Mutating a nanobody against a bacterial Rieske domain-containing protein

The target is a bacterial Rieske domain-containing protein, with the sequence: MSQRIKMCQVNELPAGRVVEKRIMARRVAVFNDRGTFYAIESDCKHMKASLAAGEVAEGVVTCRWHQWKYDLRTGECLGRPGMRLRTYPVEIVDDTIILVV

The starting nanobody, numbered sequentially along its chain, is: QVQLVESGGGLVRTGGSLRLSCAASGSISSIAFTKWYRQAPGLQREWIATIYYDGEVDYASSVEGRFTGSRENEETVYLYLNNLEPEDTAVYYCEVEDMDSEKSYWGQGTQVTVSS

Modelled complex:
């Protein structure tokens, strides 16, 4: 049984803004990259720094601690095969951003 | 100097199981990651699992549900191969990436052969 979790309204998440919530045992962040919303777990695989504080550019989020980079679409760590973050489907219903968990 | 040795490969029938091990000789930090790869003849090396230092494991979709990784200690991890199919025939390699030293180490590989 999947859960749907309301994260925020679309107008609360313009480009450059990130919402982060703890969902069960994981922190999950929603990023807005050029009008597309992506949800990924936000603990960097290196040292668990929050990717919500990271820089987003052209579909990539960069961790501010040690500059590990992740593809927002796939969760893959660039240059590090086999290291990835969980991704979550995002739905928009009545201007509400909803994660499917 | 760290050396990695994979072991536990062998010949097994379809549906069988094997336990592979990756053992390090030498000092490995507590923040090292262990990755498993395999390479069948004529194919590119394929990532199949990552065992993180916190005990979490990620799997490639090709093996998820059939293979299970676990960490015994800082020097040794296991990969349990269940429900083996002929397509799983390959040389299996481990790589350890030590985040403290920023060095990567590779084993020599262990052969897994699955017969019908």
């Amino acid at each position: 049984m999947s859960q749907r979790i309301k994260m925020c309204q679309v107008n609360e998440l313009p480009a450059g803004r990130v919402v982060e919530k703890r969902i069960m045992a994981r922190r999950v962040a929603v990023f807005n990259d050029r009008g597309t919303f992506y949800a990924i777990e936000s603990d960097c695989k290196h040292m668990k720094a929050s990717l919500a504080a990271g820089e987003v550019a052209e579909g990539v989020v960069t961790c501010r601690w040690h500059q590990w980079k992740y593809d927002l679409r796939t969760g893959e760590c660039l240059g590090r095969p086999g290291m990835r973050l969980r991704t979550y489907p995002v739905e928009i219903v009545d201007d509400t951003i909803i994660l499917v968990v | 100097q760290v050396q990695l040795v994979e072991s536990g490969g062998g010949l097994v029938r379809t549906g069988g199981s094997l336990r592979l091990s990756c053992a390090a000789s030498g000092s490995i930090s507590s923040i090292a990651f262990t990755k498993w790869y395999r390479q069948a003849p004529g194919l590119q090396r394929e990532w199949i699992a990552t065992i993180y230092y916190d005990g979490e494991v990620d799997y490639a979709s090709s093996v998820e549900g059939r293979f299970t990784g676990s960490r015994e200690n800082e020097e040794t991890v296991y990969l349990y191969l269940n429900n083996l199919e002929p397509e799983d025939t390959a040389v299996y390699y481990c790589e350890v990436e030590d985040m403290d030293s920023e060095k990567s180490y590779w084993g020599q590989g262990t052969q897994v052969t699955v017969s019908s």

All structures and effects on binding described here are computed predictions rather than measurements.

The Tyr52Trp+Tyr53Val variant is predicted to be far less able to bind than the starting design, which remains the current lead. In the binder's CDR2, Tyr52 rests against target Lys45 and Met83, while Tyr53 hydrogen-bonds to the backbone of target His46. The variant has no reliable placement on the target. Tryptophan may be too bulky, and valine has no polar side chain to keep the bond.

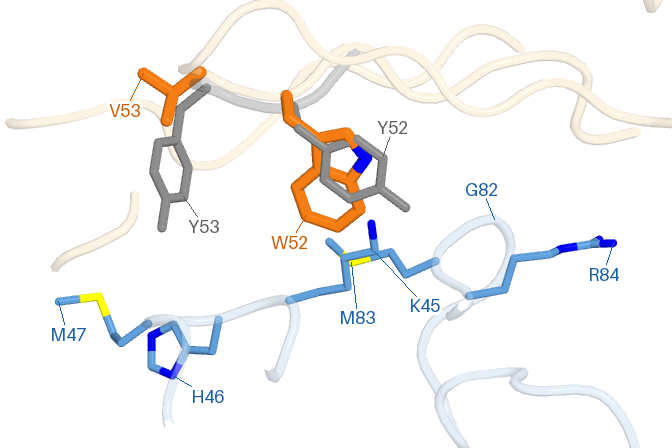
Tyr52Trp+Tyr53Val laid onto the earlier pose near target Lys45, His46 and Met83, with old side chains gray, new ones orange and target residues blue. Here and below, any dashes link polar atoms that lie close in one sampled model; the text goes by what most predictions agree on, which may be fewer bonds.

For Ala32Val+Asp54Tyr, the prediction is greatly improved binding, and this design becomes the current lead. Position 32, in CDR1, has no steady contact before or after. In CDR2, Asp54 gives up a salt bridge to target Lys48, but the tyrosine lies against both Lys45 and Lys48 and hydrogen-bonds to the Lys45 backbone. An aromatic ring suits the long hydrocarbon stems of lysines. Their charges also find partners: binder Asp58 pairs with Lys45, and binder Glu56 moves to Lys48, leaving Lys45, Arg26 and the like-charged Glu41 of the target. These contacts point to Tyr54, although its effect is not separated from that of Val32.

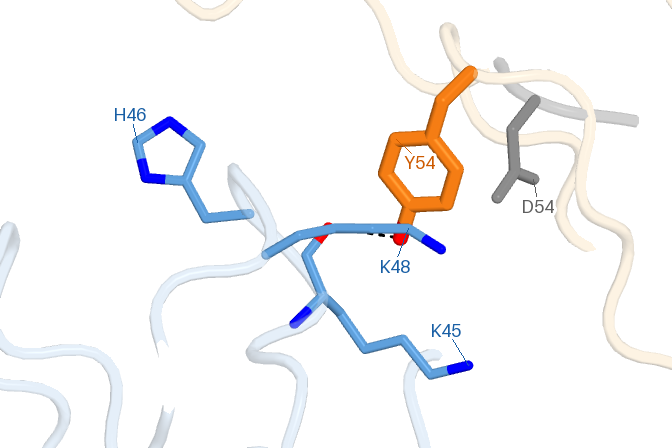
Asp54Tyr beside target Lys45, His46 and Lys48.

The binder with Phe33Leu+Thr50Tyr should bind less avidly than the current lead, and is set aside. In CDR1, Phe33 touches target His46, Trp68 and Met83, whereas leucine reaches only the latter two. In CDR2, Tyr50 trades threonine's hydrogen bond to the target Gly82 backbone for one to the Pro81 backbone, and covers Pro81, Gly82 and Met83. The binder shifts, gaining contacts with target Met47, but its Lys35 loses Pro81 and Met83 and its Tyr53 loses the bond to His46. Tyr50 may be competing with Lys35 for the same site.

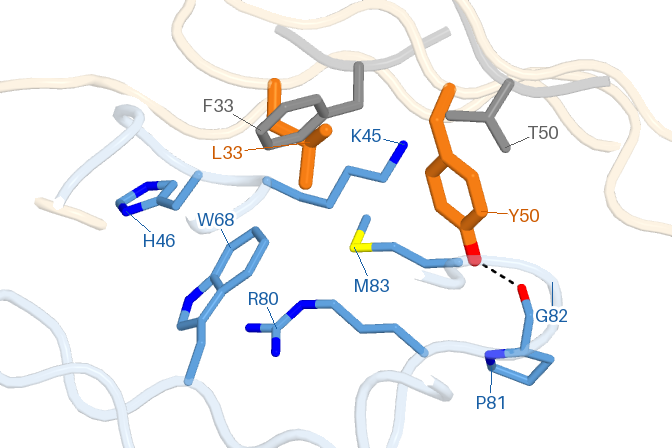
Phe33Leu+Thr50Tyr with target His46, Trp68, Pro81, Gly82 and Met83.

Phe33Leu+Glu102Ile is expected to leave the binder much less able to bind, so the lead is unchanged. Glu102, in CDR3, has no steady target contact to lose, and the variant cannot be positioned with confidence. Shrinking Phe33 may loosen the fit around target His46 and Trp68 in this background, but the contacts do not explain so large a loss.

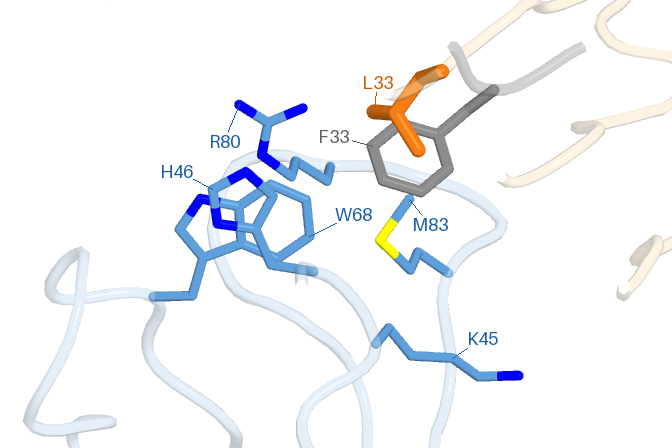
Phe33Leu near target His46, Trp68 and Met83.

Modelling of Ile31Leu+Tyr52Lys indicates severely impaired binding, and the pair is dropped. Ile31 in CDR1 touches target Met47, and leucine changes its shape while staying hydrophobic. Lysine at 52 is more drastic, replacing a ring with a positive charge beside target Lys45. Repulsion is plausible, though no dependable complex emerges to confirm it.

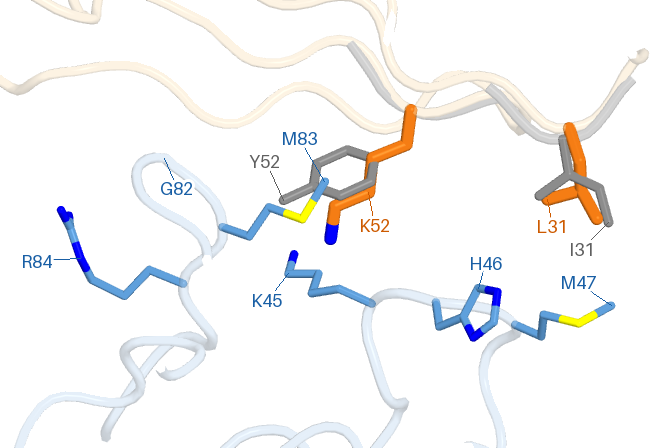
Ile31Leu+Tyr52Lys laid onto the earlier pose near target Lys45, Met47 and Met83.

With Ser30Lys+Phe33Leu+Thr50Tyr, the binder is predicted to bind far less avidly than the current lead, which is kept. Position 30, in CDR1, makes no steady contact as either residue. As before, Leu33 lets go of target His46, Tyr50 bonds to the Pro81 backbone, and the binder shifts at the expense of the Lys35 and Tyr53 hydrogen bonds. Binder Lys35 now also lies close to target Arg80. This meeting of positive charges may deepen the loss, although it is unclear how Lys30, the only added mutation, brings it about.

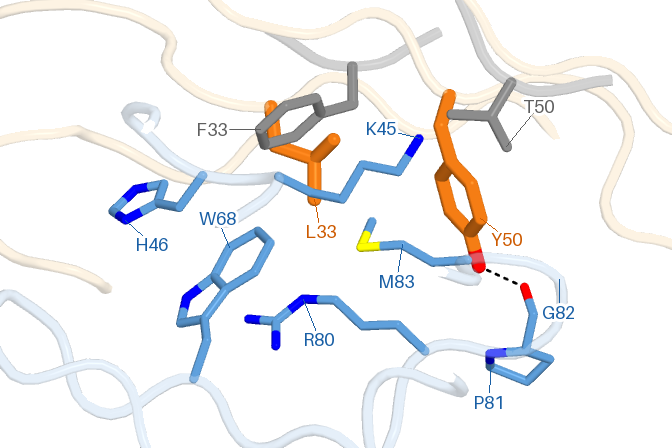
Phe33Leu and Thr50Tyr with target Trp68, Arg80, Pro81 and Met83.

The Ile31Pro+Tyr54Arg+Asp58Asn variant is thought to be much less able to bind and is not retained. Its position on the target is uncertain. Arginine puts a positive charge where Tyr54 meets target Lys45 and Lys48, and neutral asparagine cannot keep Asp58's salt bridge to Lys45. Proline may also distort CDR1 where Ile31 touches target Met47.

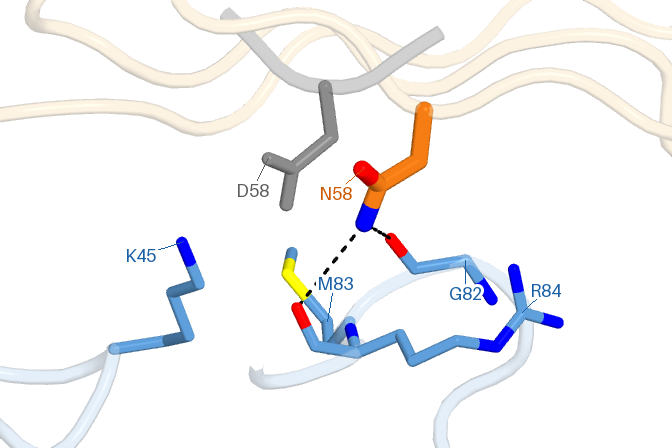
Asp58Asn near target Lys45, Met83 and Arg84.

The computed result for Tyr53Asn+Tyr54Ile+Met99Glu is greatly weakened binding, and the lead stands. No convincing binding arrangement is found. The two tyrosines supply hydrogen bonds to the target backbone at His46 and Lys45, which short asparagine and nonpolar isoleucine probably cannot reproduce. In CDR3, glutamate introduces a charge where Met99 has a hydrophobic contact with target Trp68.

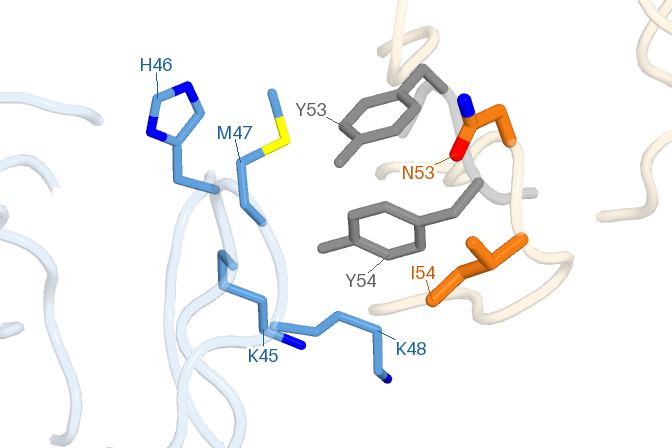
Tyr53Asn and Tyr54Ile by target Lys45, His46, Met47 and Lys48.

The binder with Lys35Thr+Thr50Tyr+Glu102Ile should bind more avidly, and it takes over as the current lead. Thr35, in CDR1, gives up lysine's contacts with target Pro81 and Met83. Tyr50 takes them on, bonding to the Pro81 backbone and lying against Arg80, Pro81 and Met83, while Ile102 gives CDR3 a new contact with target His66. As the binder shifts, its framework Trp47 reaches Pro81 and its Glu97 exchanges a salt bridge with Arg80 for a hydrogen bond to His46. The links from binder Tyr53 to His46 and from Glu56 to Lys48 are lost. Shortening Lys35 plausibly makes room for Tyr50, which would explain why that tyrosine fares poorly in the earlier designs, but the three mutations share the credit.

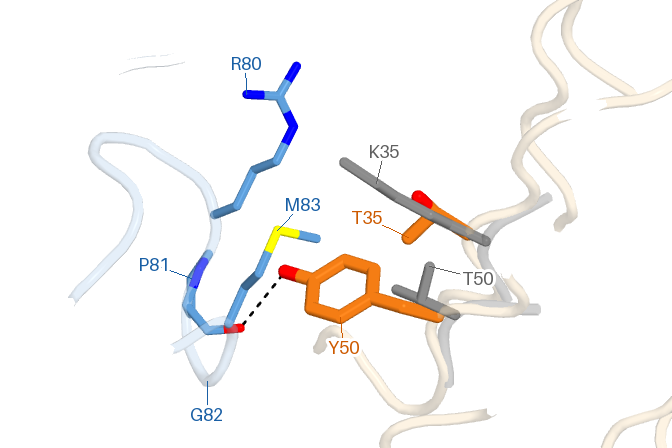
Lys35Thr and Thr50Tyr at target Arg80, Pro81, Gly82 and Met83, with the old binder laid onto the new pose.

Tyr54Phe+Asp58Ser is predicted to make the binder far less able to bind, and is discarded. Phe54 still touches target Lys48 and picks up Met47, but lacks the hydroxyl and loses both the hydrogen bond and the side-chain contact with Lys45. Ser58 forms no salt bridge, so target Lys45 loses two partners at once. Binder Glu97 regains Arg80, apparently without compensating.

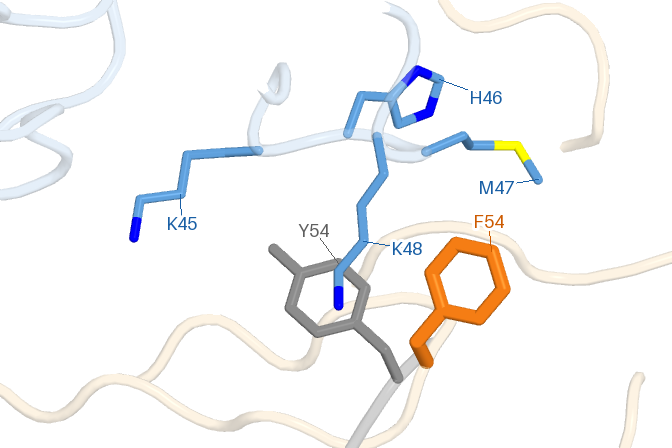
Tyr54Phe beside target Lys45, Met47 and Lys48.

For Tyr54Asp+Glu97Tyr, the calculation gives sharply impaired binding, leaving the lead in place. The variant settles into no well-defined position. Restoring aspartate at 54 removes the ring against the target's lysines, while a bulky tyrosine in CDR3 may not fit where Glu97 hydrogen-bonds to target His46.

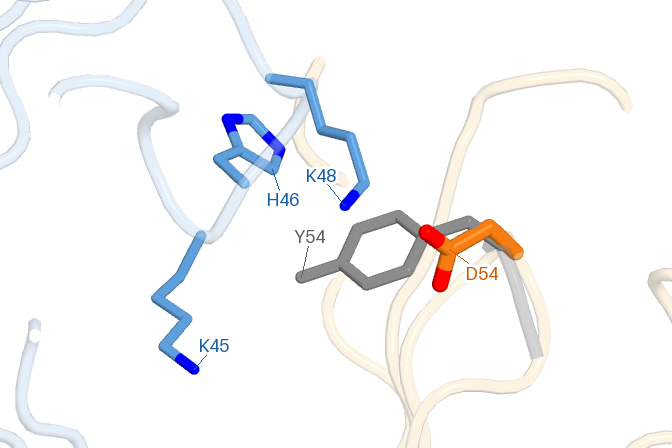
Tyr54Asp near target Lys45, His46 and Lys48.

The Tyr50Thr+Tyr54Asp design should bind much less avidly than the current lead and is not pursued. Both positions return to their starting residues, and the placement becomes unreliable. One reversion removes the ring at target Pro81 and the other the ring at Lys45. With binder Lys35 already replaced, the Pro81 backbone is probably left without a partner.

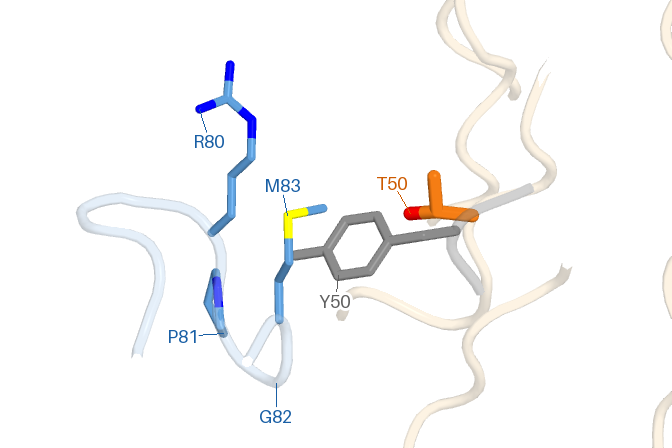
Tyr50Thr laid onto the earlier pose near target Arg80, Pro81 and Met83.

Tyr54Leu+Asp58Gly is expected to leave the binder far less able to bind, and the lead is retained. No trustworthy complex is obtained. Leucine is hydrophobic but cannot supply tyrosine's hydrogen bond, and glycine removes the acidic partner of target Lys45. The result again suggests that this lysine needs polar partners as well as nonpolar cover.

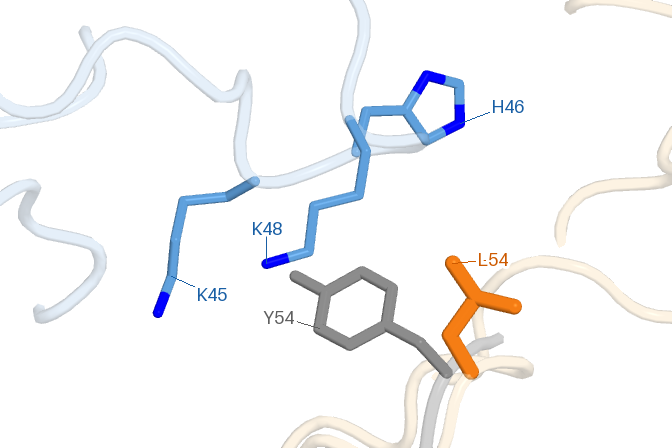
Tyr54Leu laid onto the earlier pose near target Lys45, His46 and Lys48.

The prediction for Tyr50Thr+Tyr52Met+Ile102Gly is heavily impaired binding, so none of these mutations is kept. The binder's orientation is unresolved. The design removes rings from target Pro81 and from the Lys45 and Met83 patch, together with the side chain touching His66. With three sites altered, the loss cannot be assigned to one.

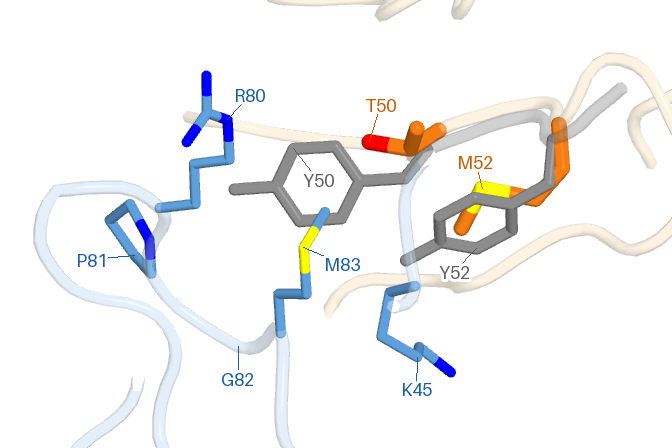
Tyr50Thr and Tyr52Met laid onto the earlier pose near target Lys45, Pro81 and Met83.

With Phe33Arg+Glu97Asp, the binder should bind far less avidly, and the current lead holds. This variant also lacks a credible placement. Arginine brings a charge to the largely nonpolar patch of target His46, Trp68 and Met83, not far from Arg80. Aspartate keeps the charge of Glu97 but may be too short to reach His46.

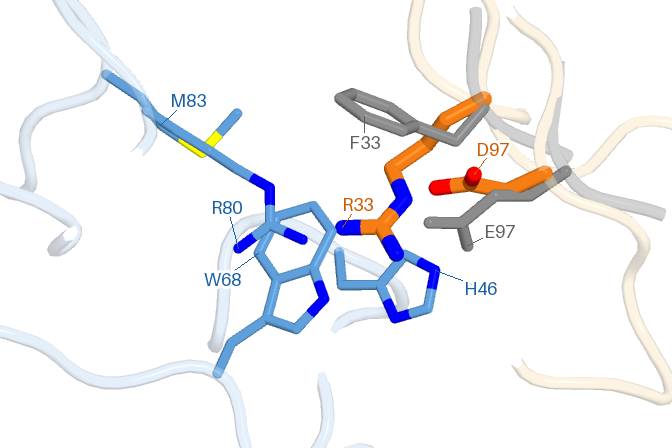
Phe33Arg+Glu97Asp laid onto the earlier pose near target His46, Trp68, Arg80 and Met83.

The Ser30Lys+Phe33Leu variant is thought to be better able to bind, and it becomes the current lead. Lys30 has no steady contact. Leu33 keeps only target Trp68, giving up His46 and Met83, while binder Val32 and Glu97 now press against His46. The smaller side chain may let these neighbours close in, though a contribution from Lys30 cannot be excluded. This design differs from the poorly performing Ser30Lys+Phe33Leu+Thr50Tyr only by Lys35Thr+Glu102Ile, so the value of a mutation evidently depends on its background.

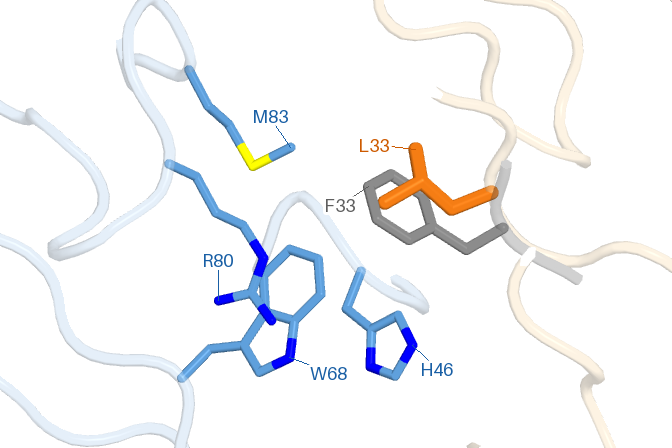
Phe33Leu with target His46, Trp68 and Met83.

Modelling of Tyr50Thr+Tyr52Phe gives greatly reduced binding, and the pair is rejected. Phe52 keeps the contacts with target Lys45 and Met83. Thr50, however, retains only Met83, losing Arg80, Pro81 and the backbone hydrogen bond, and binder Val32 slips from His46. Position 50 is the likelier cause, although the missing hydroxyl at 52 may matter too.

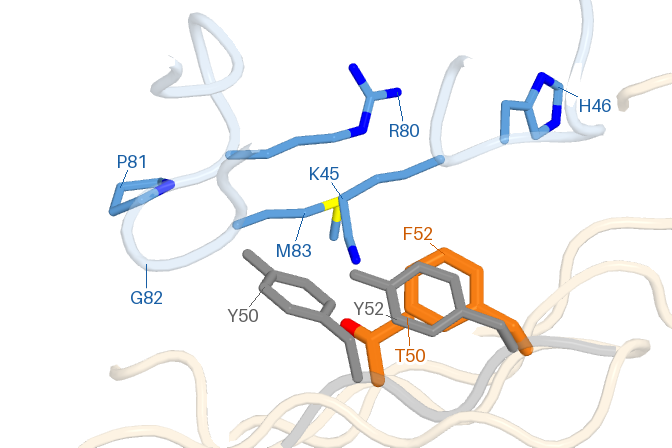
Tyr50Thr+Tyr52Phe with target Lys45, Arg80, Pro81 and Met83.

The binder with Tyr54Asp+Ile102Gly is expected to bind much less avidly than the current lead, which stays. Asp54 recovers its salt bridge to target Lys48 but no longer engages Lys45, and Gly102 loses His66. The restored charge pair apparently cannot make up for the ring, its hydrogen bond and the isoleucine contact together.

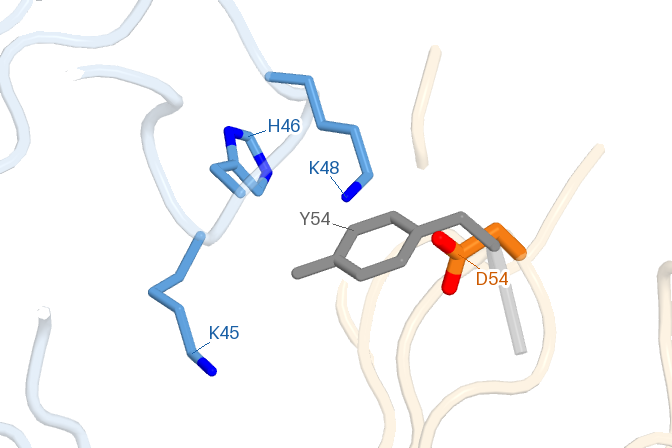
Tyr54Asp beside target Lys45, His46 and Lys48.

The best design overall therefore carries Ser30Lys+Ala32Val+Phe33Leu+Lys35Thr+Thr50Tyr+Asp54Tyr+Glu102Ile. It has a confidently modelled interface and is predicted to bind far better than the starting nanobody.

Its sequence is: QVQLVESGGGLVRTGGSLRLSCAASGSISKIVLTTWYRQAPGLQREWIAYIYYYGEVDYASSVEGRFTGSRENEETVYLYLNNLEPEDTAVYYCEVEDMDSIKSYWGQGTQVTVSS

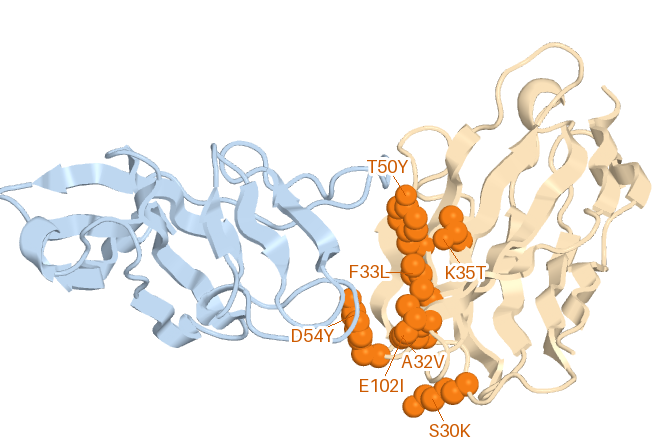
The whole final complex, with the target pale blue, the binder pale orange and the side chains that differ from the start as orange spheres.

The predictions favor a binder that meets this target's loops with CDR2 tyrosines flanked by acidic residues. Tyr54 covers target Lys45 and Lys48 and bonds to the Lys45 backbone, while binder Asp58 and Glu56 pair with those two charges. Tyr52 spans target Lys45 and Met83. Tyr50 lies along target Arg80, Pro81 and Met83 and bonds to the Pro81 backbone, and is favored in designs with a short residue at binder position 35, with framework Trp47 alongside. Hydrophobic side chains complete the interface: Val32 at target His46 and Met47, Leu33 at Trp68, Tyr53 and Met99 at Met47, and Ile102 at His66. Binder Glu97 adds a hydrogen bond to His46.

The predictions disfavor replacing the tyrosines at 52 and 54, removing the acid at 58, placing positive charge at 33, 52 or 54, and having Tyr50 and Lys35 together or neither of them. Because every design changes several residues at once, these preferences are best read as applying to combinations.